The starting design is a 120-residue nanobody that sits across helices and strands of its target, YhjD. No binder described here has been made or assayed; all structures and outcomes are computed.

Target sequence: MTRLSRIQLQMMEQAIFLPMVISILNRDLAHLKEHQPFKLNEPYIQLVTFTLKEAQKELYQLKQDLRKEKMKVQQIEHDEGFTTYLFVMDGYEEKHKYFNPRIRHRVEELLTYYFLHQEK

Starting nanobody: QVKLQQSGGGLVQPGGSLRLSCAASESVLDVNNVGWYRQAPGNQRELVATINFDDVTNYADSVKGRFTISRDNAKNTVYLQMNNLEPGDTAVYYCNLKEGPPFLDPRDYWGQGTQVTVSS

Folding the sequences together gives this model.
Amino acid sequence: MTRLSRIQLQMMEQAIFLPMVISILNRDLAHLKEHQPFKLNEPYIQLVTFTLKEAQKELYQLKQDLRKEKMKVQQIEHDEGFTTYLFVMDGYEEKHKYFNPRIRHRVEELLTYYFLHQEK
Amino acid sequence: QVKLQQSGGGLVQPGGSLRLSCAASESVLDVNNVGWYRQAPGNQRELVATINFDDVTNYADSVKGRFTISRDNAKNTVYLQMNNLEPGDTAVYYCNLKEGPPFLDPRDYWGQGTQVTVSS
């Protein structure tokens, strides 16, 4: 049972997944630039670069929001099946255990969203 | 292909201080887990300190209150400030970058190691 609101839970989970999305985009961008695996590579490099910049902007805003709400997330345990995070808010702590395949799925959904919904 | 270049270290008397530096060849420290490990002769490498994307830190019990990990993303550098050093802190210190999500073939990058020796 959690004392966090839906919005607070969403912020905490974004703090888990968004850094992973950015790390993946950095790795993919480096791969595209170094290996040029397509016949026309520049459109893909530009797509990933733009997506990375948008994700980085969102991470910056998330860090500000976490600070304002006095929220912190820290990985405290990891094994083959599960990863456990400590959610800290205003002197209150909760442990949240995630099934690793679910983490993968959430990151894939978020990355897909950034590729397909580039609004603004 | 991240390279980690360490500096600092050396010989110091008990009660003294040292600051270790670890410079990354690319802007990868802002979203990945970064840390310091140490290895004394005859022992396994052990965790000393970690810092995440949002500057949430974790320390081994043996160094809490004496060591401080920090990061300067603009310089792509992570630091370990070591105060009130004890002979038991004598070890080779390694910086570590855990690049990528745990479910996607994470990579460990290690610095070359820096000797810290605490003796009178």
């Amino acid at each position: 049972m959690t004392r966090l609101s839906r919005i607070q839970l969403q912020m905490m989970e974004q703090a888990i997944f968004l850094p992973m999305v950015i790390s993946i985009l950095n790795r993919d961008l480096a791969h595209l630039k170094e290996h040029q695996p397509f016949k026309l590579n520049e459109p893909y490099i530009q797509l990933v670069t733009f997506t990375l910049k948008e994700a980085q902007k969102e991470l910056y805003q998330l860090k500000q929001d976490l600070r304002k709400e006095k929220m912190k997330v820290q990985q405290i345990e990891h094994d083959e099946g599960f990863t456990t995070y400590l959610f800290v808010m205003d002197g209150y702590e909760e442990k949240h255990k995630y099934f690793n395949p679910r983490i993968r799925h959430r990151v894939e959904e978020l990355l897909t969203y950034y590729f397909l919904h580039q609004e603004k | 292909q991240v390279k980690l270049q360490q500096s600092g270290g050396g010989l110091v008397q008990p009660g003294g201080s040292l600051r270790l530096s670890c410079a990354a060849s690319e802007s990868v420290l802002d979203v990945n887990n970064v840390g310091w490990y140490r290895q004394a002769p005859g022992n396994q490498r052990e965790l000393v300190a970690t810092i995440n994307f949002d500057d949430v830190t974790n320390y081994a019990d043996s160094v809490k209150g004496r060591f401080t990990i920090s990061r300067d993303n603009a310089k792509n550098t992570v630091y370990l400030q070591m105060n009130n050093l004890e002979p038991g802190d004598t070890a080779v210190y390694y910086c570590n970058l855990k690049e990528g999500p745990p479910f996607l073939d994470p990579r460990d990058y290690w610095g070359q190691g820096t000797q810290v020796t605490v003796s009178s």

Numbering runs sequentially along each chain, without an antibody scheme. The binder's CDR1 meets the target helix carrying P19, I22 and S23. CDR2 spans from that helix to K63 on another and to the K72–Q74 strand. CDR3 covers target M20, I24 and R27 and extends to the helix bearing I103, R104 and V107. Each mutant is built on the best design so far and compared with it. Substitutions are always in the binder, and the residues they contact are the target's.

Q: Binder N33 grazes Q75, P101 packs against M20 and I24, and F103 rests on I103, R104 and V107. What does N33S/P101V/F103W do?

A: Predicted affinity is much lower, and the mutant has no reliable pose. Losing a rigid proline or enlarging the aromatic ring could upset CDR3, but the three effects cannot be separated.

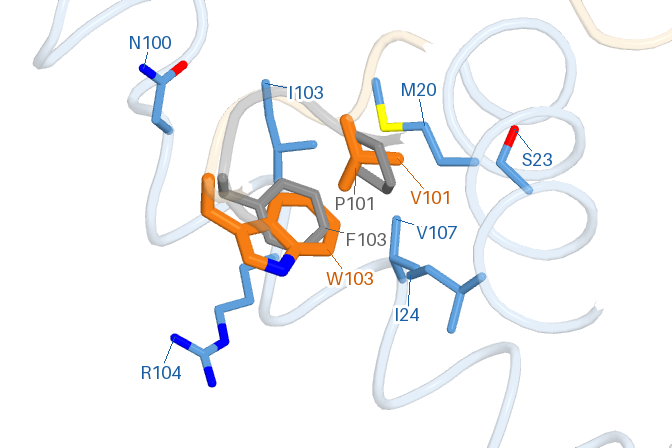
F103W and P101V near target M20, I24, I103, R104 and V107, with old side chains gray, new ones orange and target residues blue. These views use one predicted model apiece and draw its polar contacts as dashes; a bond that most other predictions lack is treated as absent in the text.

Q: In CDR2, N52 hydrogen-bonds to the backbone of target V73. How does N52E fare?

A: It lowers predicted affinity. The glutamate only brushes V73 and Q74, and binder G100 loses its backbone bond to S23. Unlike an amide, a carboxylate cannot donate a hydrogen bond, which may matter beside this strand.

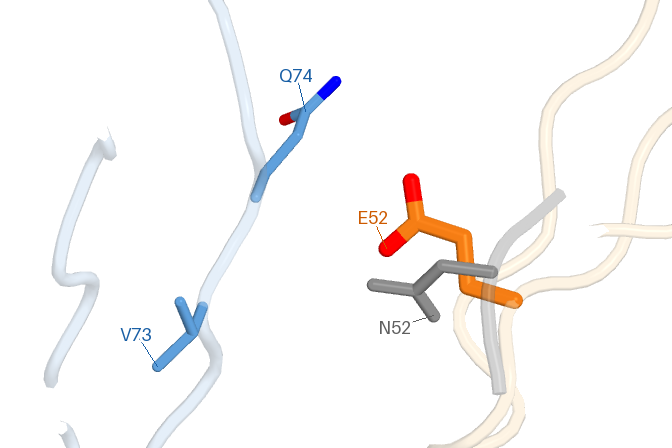
N52E with target V73 and Q74.

Q: R107 in CDR3 lies against target R27, although both are positive. What follows from R107K?

A: Predicted affinity is essentially unchanged, and the substitution is not kept. Lysine makes no lasting contact, so lost packing may be offset by reduced repulsion.

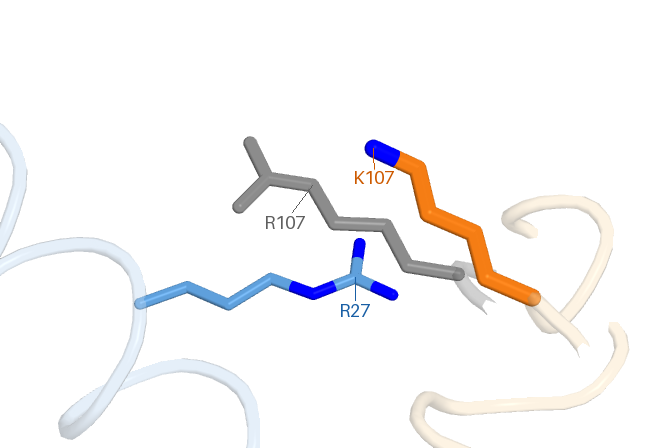
R107K with target R27.

Q: V56 in CDR2 rests on target strand residues K72 and Q74. What is the effect of V56L?

A: The mutant has lower predicted affinity. Leucine touches the same pair, and binder D54 gains a backbone bond to K72, but the F53 contact with L59 and the G100 bond to S23 disappear. Leucine seems to disturb the fit without reaching any new surface.

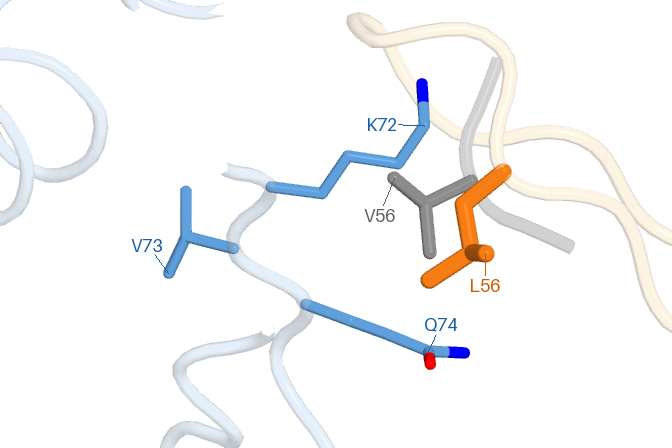
V56L with target K72, V73 and Q74.

Q: In CDR1, V31 packs against target P19, I22 and S23. Where does V31N leave the design?

A: Predicted affinity ends up lower. Asparagine still touches P19 and I22 and bonds to the P19 backbone, but no longer packs against S23. One hydrogen bond probably does not repay placing a polar amide on this largely nonpolar patch.

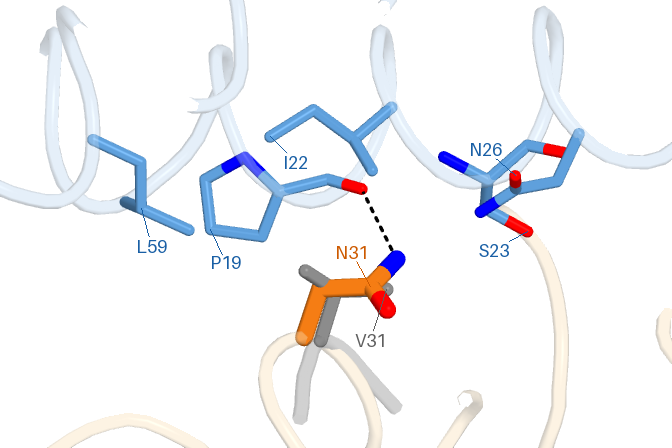
V31N with target P19, I22, S23 and N26.

Q: N52T puts a short, uncharged polar residue in place of the asparagine bonded to target V73. What happens?

A: Predicted affinity is lower. Threonine merely skims Q74, and the V73 bond is lost, as is the bond from binder G100 to S23. Together with N52E, this suggests that both the reach and the donor group of asparagine count.

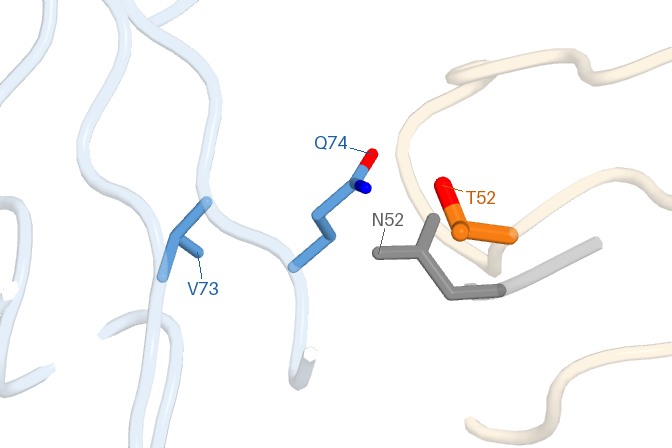
N52T with target V73 and Q74.

Q: Binder N58 is in faint contact with Q74 and D105 with R27, while F103 packs against I103, R104 and V107. What comes of N58V/F103M/D105S?

A: There is no clear change in predicted affinity, so the starting design stays. V58 packs against Q74, S105 has no steady partner, and M103 settles on the target's N100, P101 and R104. Position 103 may accept a flexible hydrophobic residue, though gains and losses could be cancelling.

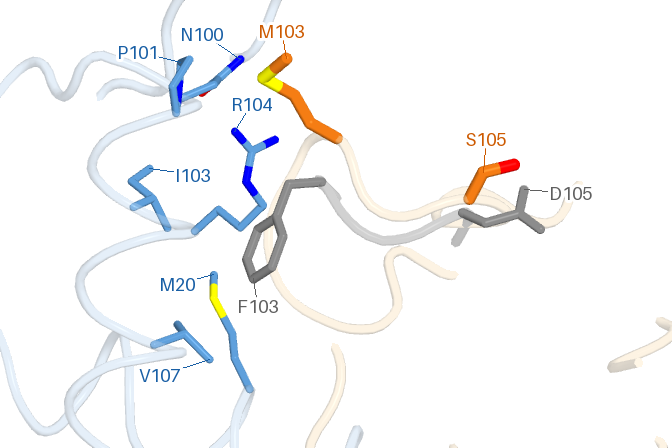
F103M and D105S with target N100, P101, I103, R104 and V107.

Q: Binder F53 contacts A15, P19, L59 and K63, E99 forms a salt bridge with R27, and the G100 backbone bonds to S23. How does F53L/E99S/G100R compare?

A: Its predicted affinity is far lower, and it cannot be placed with confidence. It removes a ring and a charge pair while putting a bulky cation where glycine met the helix. Any of these could be responsible.

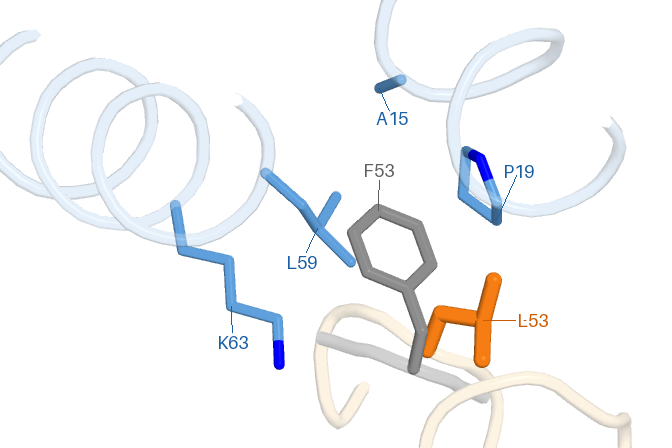
F53L, overlaid on the earlier design's pose, with target A15, P19, L59 and K63.

Q: Binder N52 bonds to V73, F53 lies between the P19 and K63 helices, and P102 touches M20 and H78. What does N52L/F53R/P102N give?

A: It gives much lower predicted affinity and no dependable pose. Leucine cannot make the asparagine's bond, arginine could repel target K63, and CDR3 loses a proline. Their individual costs are unknown.

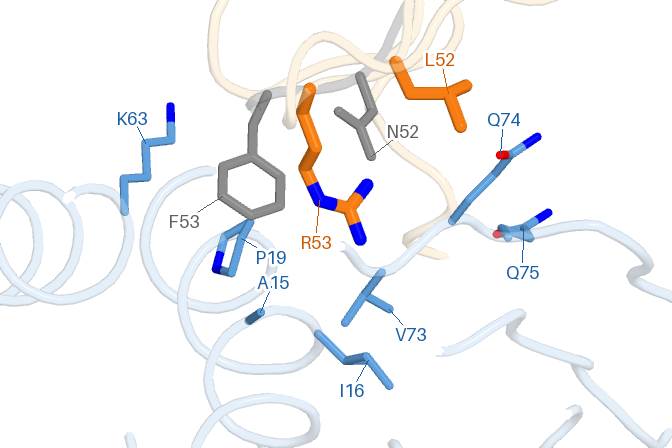
F53R and N52L with target A15, P19, K63, V73 and Q74.

Q: G100 in CDR3 has no side chain and meets target S23 through its backbone. What is the result of G100Y?

A: Predicted affinity is lower. Tyrosine packs against P19 and M20 and bonds to Y85 and the I16 backbone, but the binder shifts. Despite new CDR1 contacts with N26, binder N52 loses V73, and F53 loses A15 and L59. Making room for the ring apparently costs more than it earns.

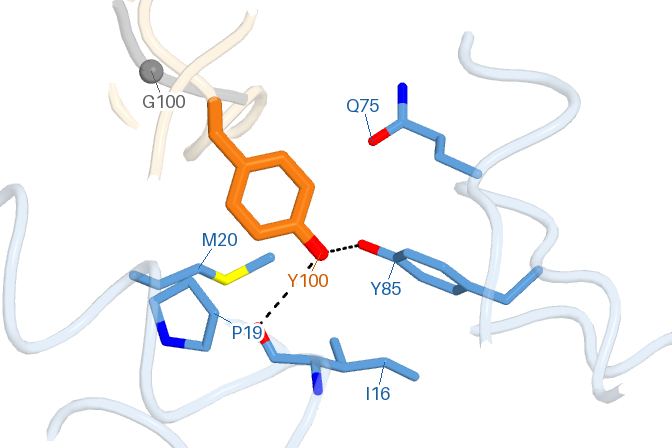
G100Y with target I16, P19, M20 and Y85, the old binder overlaid on the new pose.

Q: N32 in CDR1 hydrogen-bonds to target S23. How does the design respond to N32V?

A: Predicted affinity is far lower, and no convincing pose emerges. Valine's side chain cannot hydrogen-bond, and its branching may also distort the loop, so the effect need not come from one bond alone.

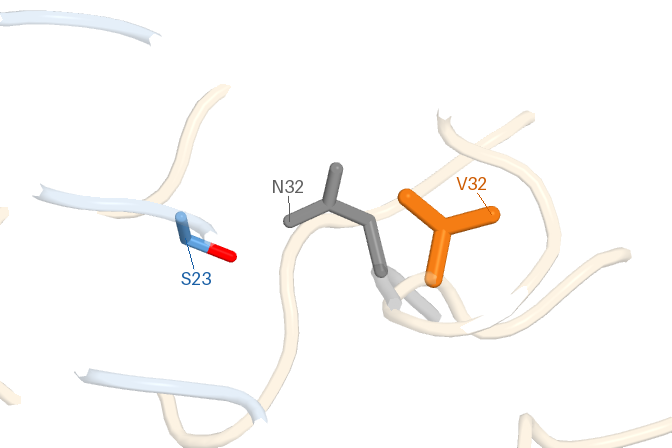
N32V with target S23.

Q: D54 in CDR2 makes only glancing contact with target K63, L66 and M71. What does D54L bring?

A: Predicted affinity is higher, and this mutant becomes the best design so far. Leucine packs against L66, K72 and V73, probably filling a hydrophobic nook where helix meets strand that suited aspartate poorly. Binder G100 loses its bond to S23 here too, so that bond appears dispensable.

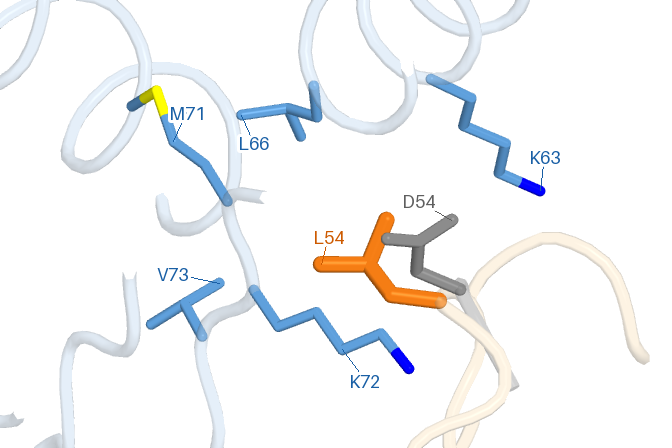
D54L with target K63, L66, M71, K72 and V73.

Q: In the D54L design, binder E99 pairs with R27, P101 covers M20 and I24, and P102 touches H78. What about E99R/P101M/P102V?

A: The prediction is for much lower affinity, with no trustworthy pose. Reversing the charge facing target R27 and removing both prolines that stiffen the loop are plausible causes, but none is isolated.

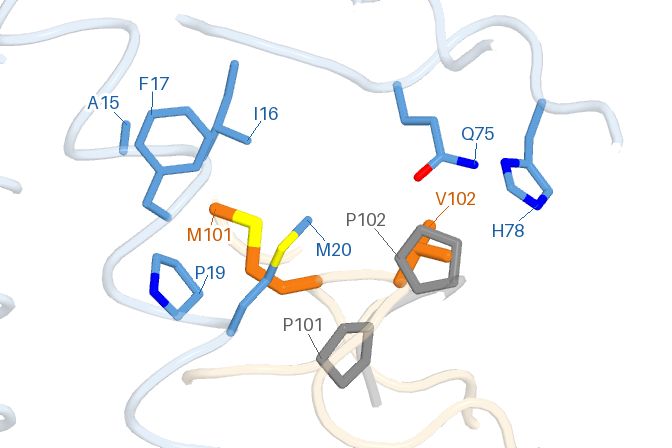
P101M and P102V, overlaid on the earlier design's pose, with target P19, M20 and H78.

Q: Binder L54 packs against L66, K72 and V73. How does L54M, another hydrophobic choice, perform?

A: Methionine gives lower predicted affinity and retains only the L66 contact. Leucine's branched shape likely fits both helix and strand in a way that an unbranched chain does not.

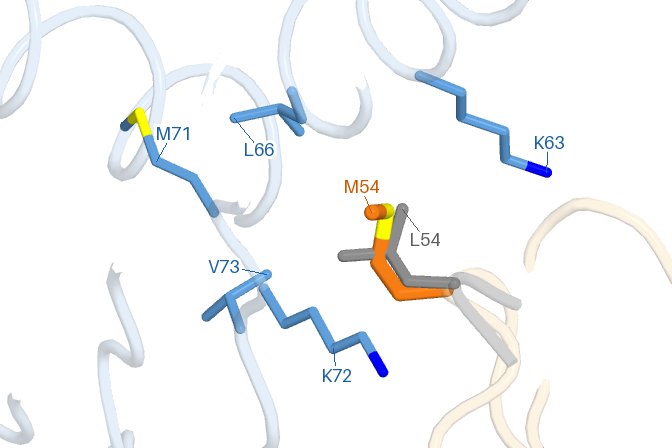
L54M with target L66, K72 and V73.

Q: Binder E99 holds target R27 through a salt bridge and a backbone hydrogen bond. What does E99W do?

A: Predicted affinity comes out lower. Tryptophan keeps the backbone bond, packs against N26 and R27 and bonds to the S23 backbone, while CDR1 gains contacts with S23 and N26. However, the salt bridge is gone, and binder D105 and R107 lose their hold on R27. That arginine seems better served by an opposite charge.

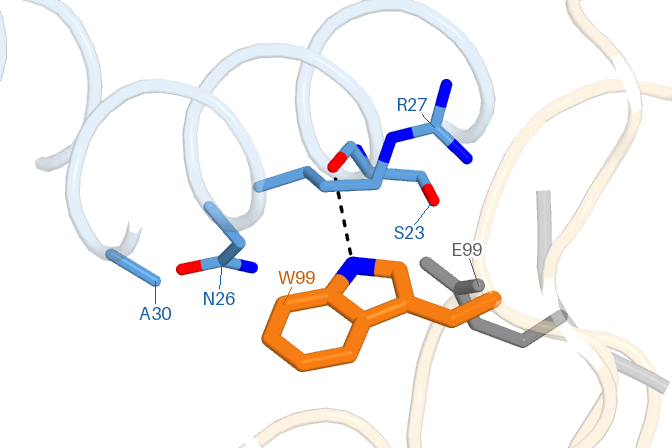
E99W with target S23, N26 and R27.

Q: Binder V56 still lies on target K72 and Q74. What is the effect of V56Y?

A: The mutant has higher predicted affinity and is carried forward with D54L. Tyrosine keeps both contacts and extends to L86 and V88. Binder N52 now also engages Q74 and the D55 backbone bonds to K72, although F53 loses its backbone bond to K63. The ring probably helps by covering hydrophobic strand surface that neither valine nor leucine reached.

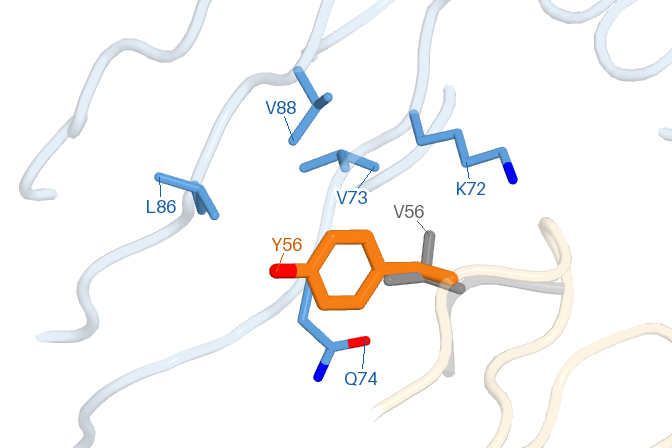
V56Y with target K72, Q74, L86 and V88.

Q: P102 in CDR3 touches target H78. How does P102I change the D54L/V56Y design?

A: Predicted affinity is much lower. Isoleucine contacts M20, I24, R104 and V107, but the pose moves. Binder P101 takes over H78 and F53 regains A15 and L59, while the contacts of N52 with Q74 and D55 with K72 vanish. Proline may hold CDR3 in a shape that lets CDR2 stay seated on the strand.

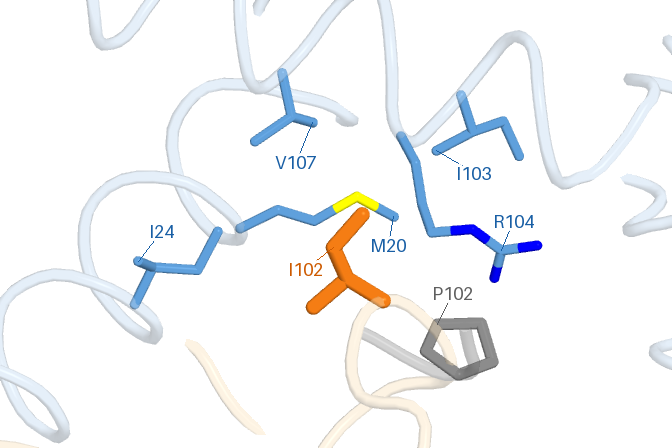
P102I with target M20, I24, R104 and V107, the old binder overlaid on the new pose.

Q: Binder V31 now packs against P19 and I22, N33 grazes Q74, and F53 rests on P19 and K63. What follows from V31F/N33T/F53H?

A: Predicted affinity is higher, and all three substitutions are kept. F31 spreads over P19, I22, S23 and N26, while T33 has no steady contact. H53 still packs against P19 and K63, and adds bonds to the A15 backbone and, through its own backbone, to K63. Binder D55 gains a salt bridge with R67 and E99 a bond to S23, though N52 stops packing against Q74. Wider helix coverage and a ring that can hydrogen-bond may both help, but no single substitution can be credited.

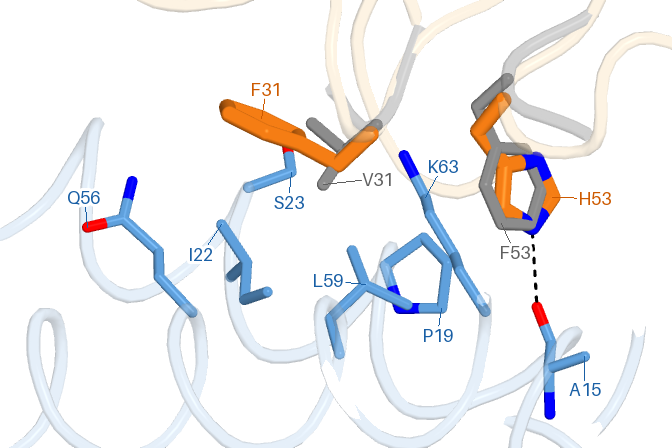
V31F and F53H with target A15, P19, I22, S23 and K63.

The best design overall is V31F/N33T/F53H/D54L/V56Y. Its interface is modelled with confidence, and its predicted affinity is much higher than that of the starting design.

Final nanobody: QVKLQQSGGGLVQPGGSLRLSCAASESVLDFNTVGWYRQAPGNQRELVATINHLDYTNYADSVKGRFTISRDNAKNTVYLQMNNLEPGDTAVYYCNLKEGPPFLDPRDYWGQGTQVTVSS

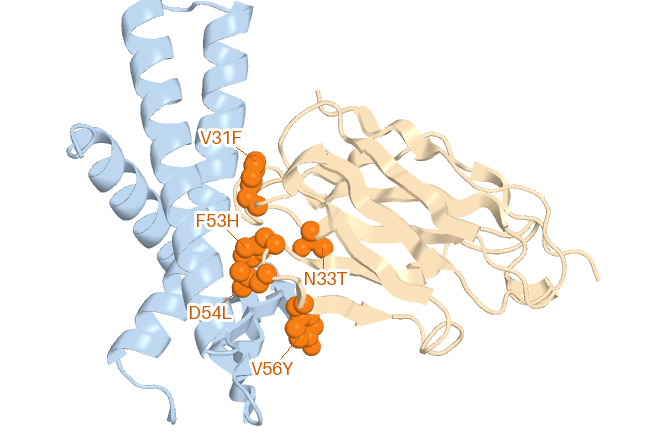
The final complex, with the target pale blue, the binder pale orange and side chains that differ from the start as orange spheres.

Against YhjD, the predictions favor well-shaped packing from CDR2. Binder position 54 prefers leucine against target L66, K72 and V73, and position 56 a tyrosine that reaches L86 and V88. Beside them, asparagine at 52 supplies hydrogen bonds to the strand. On the target helix around P19, the favored design has phenylalanine at 31 and histidine at 53, though these were only assessed together with T33.

In CDR3, the predictions favor glutamate at 99 facing target R27, glycine at 100 and proline at 102. P101 and F103 supply hydrophobic packing but were never varied alone, while position 107 accepts lysine as well as arginine. The changes to avoid are a small polar residue at 31, valine at 32, replacing the amide at 52, and CDR3 side chains that win local contacts by pulling CDR2 away from the target's strand.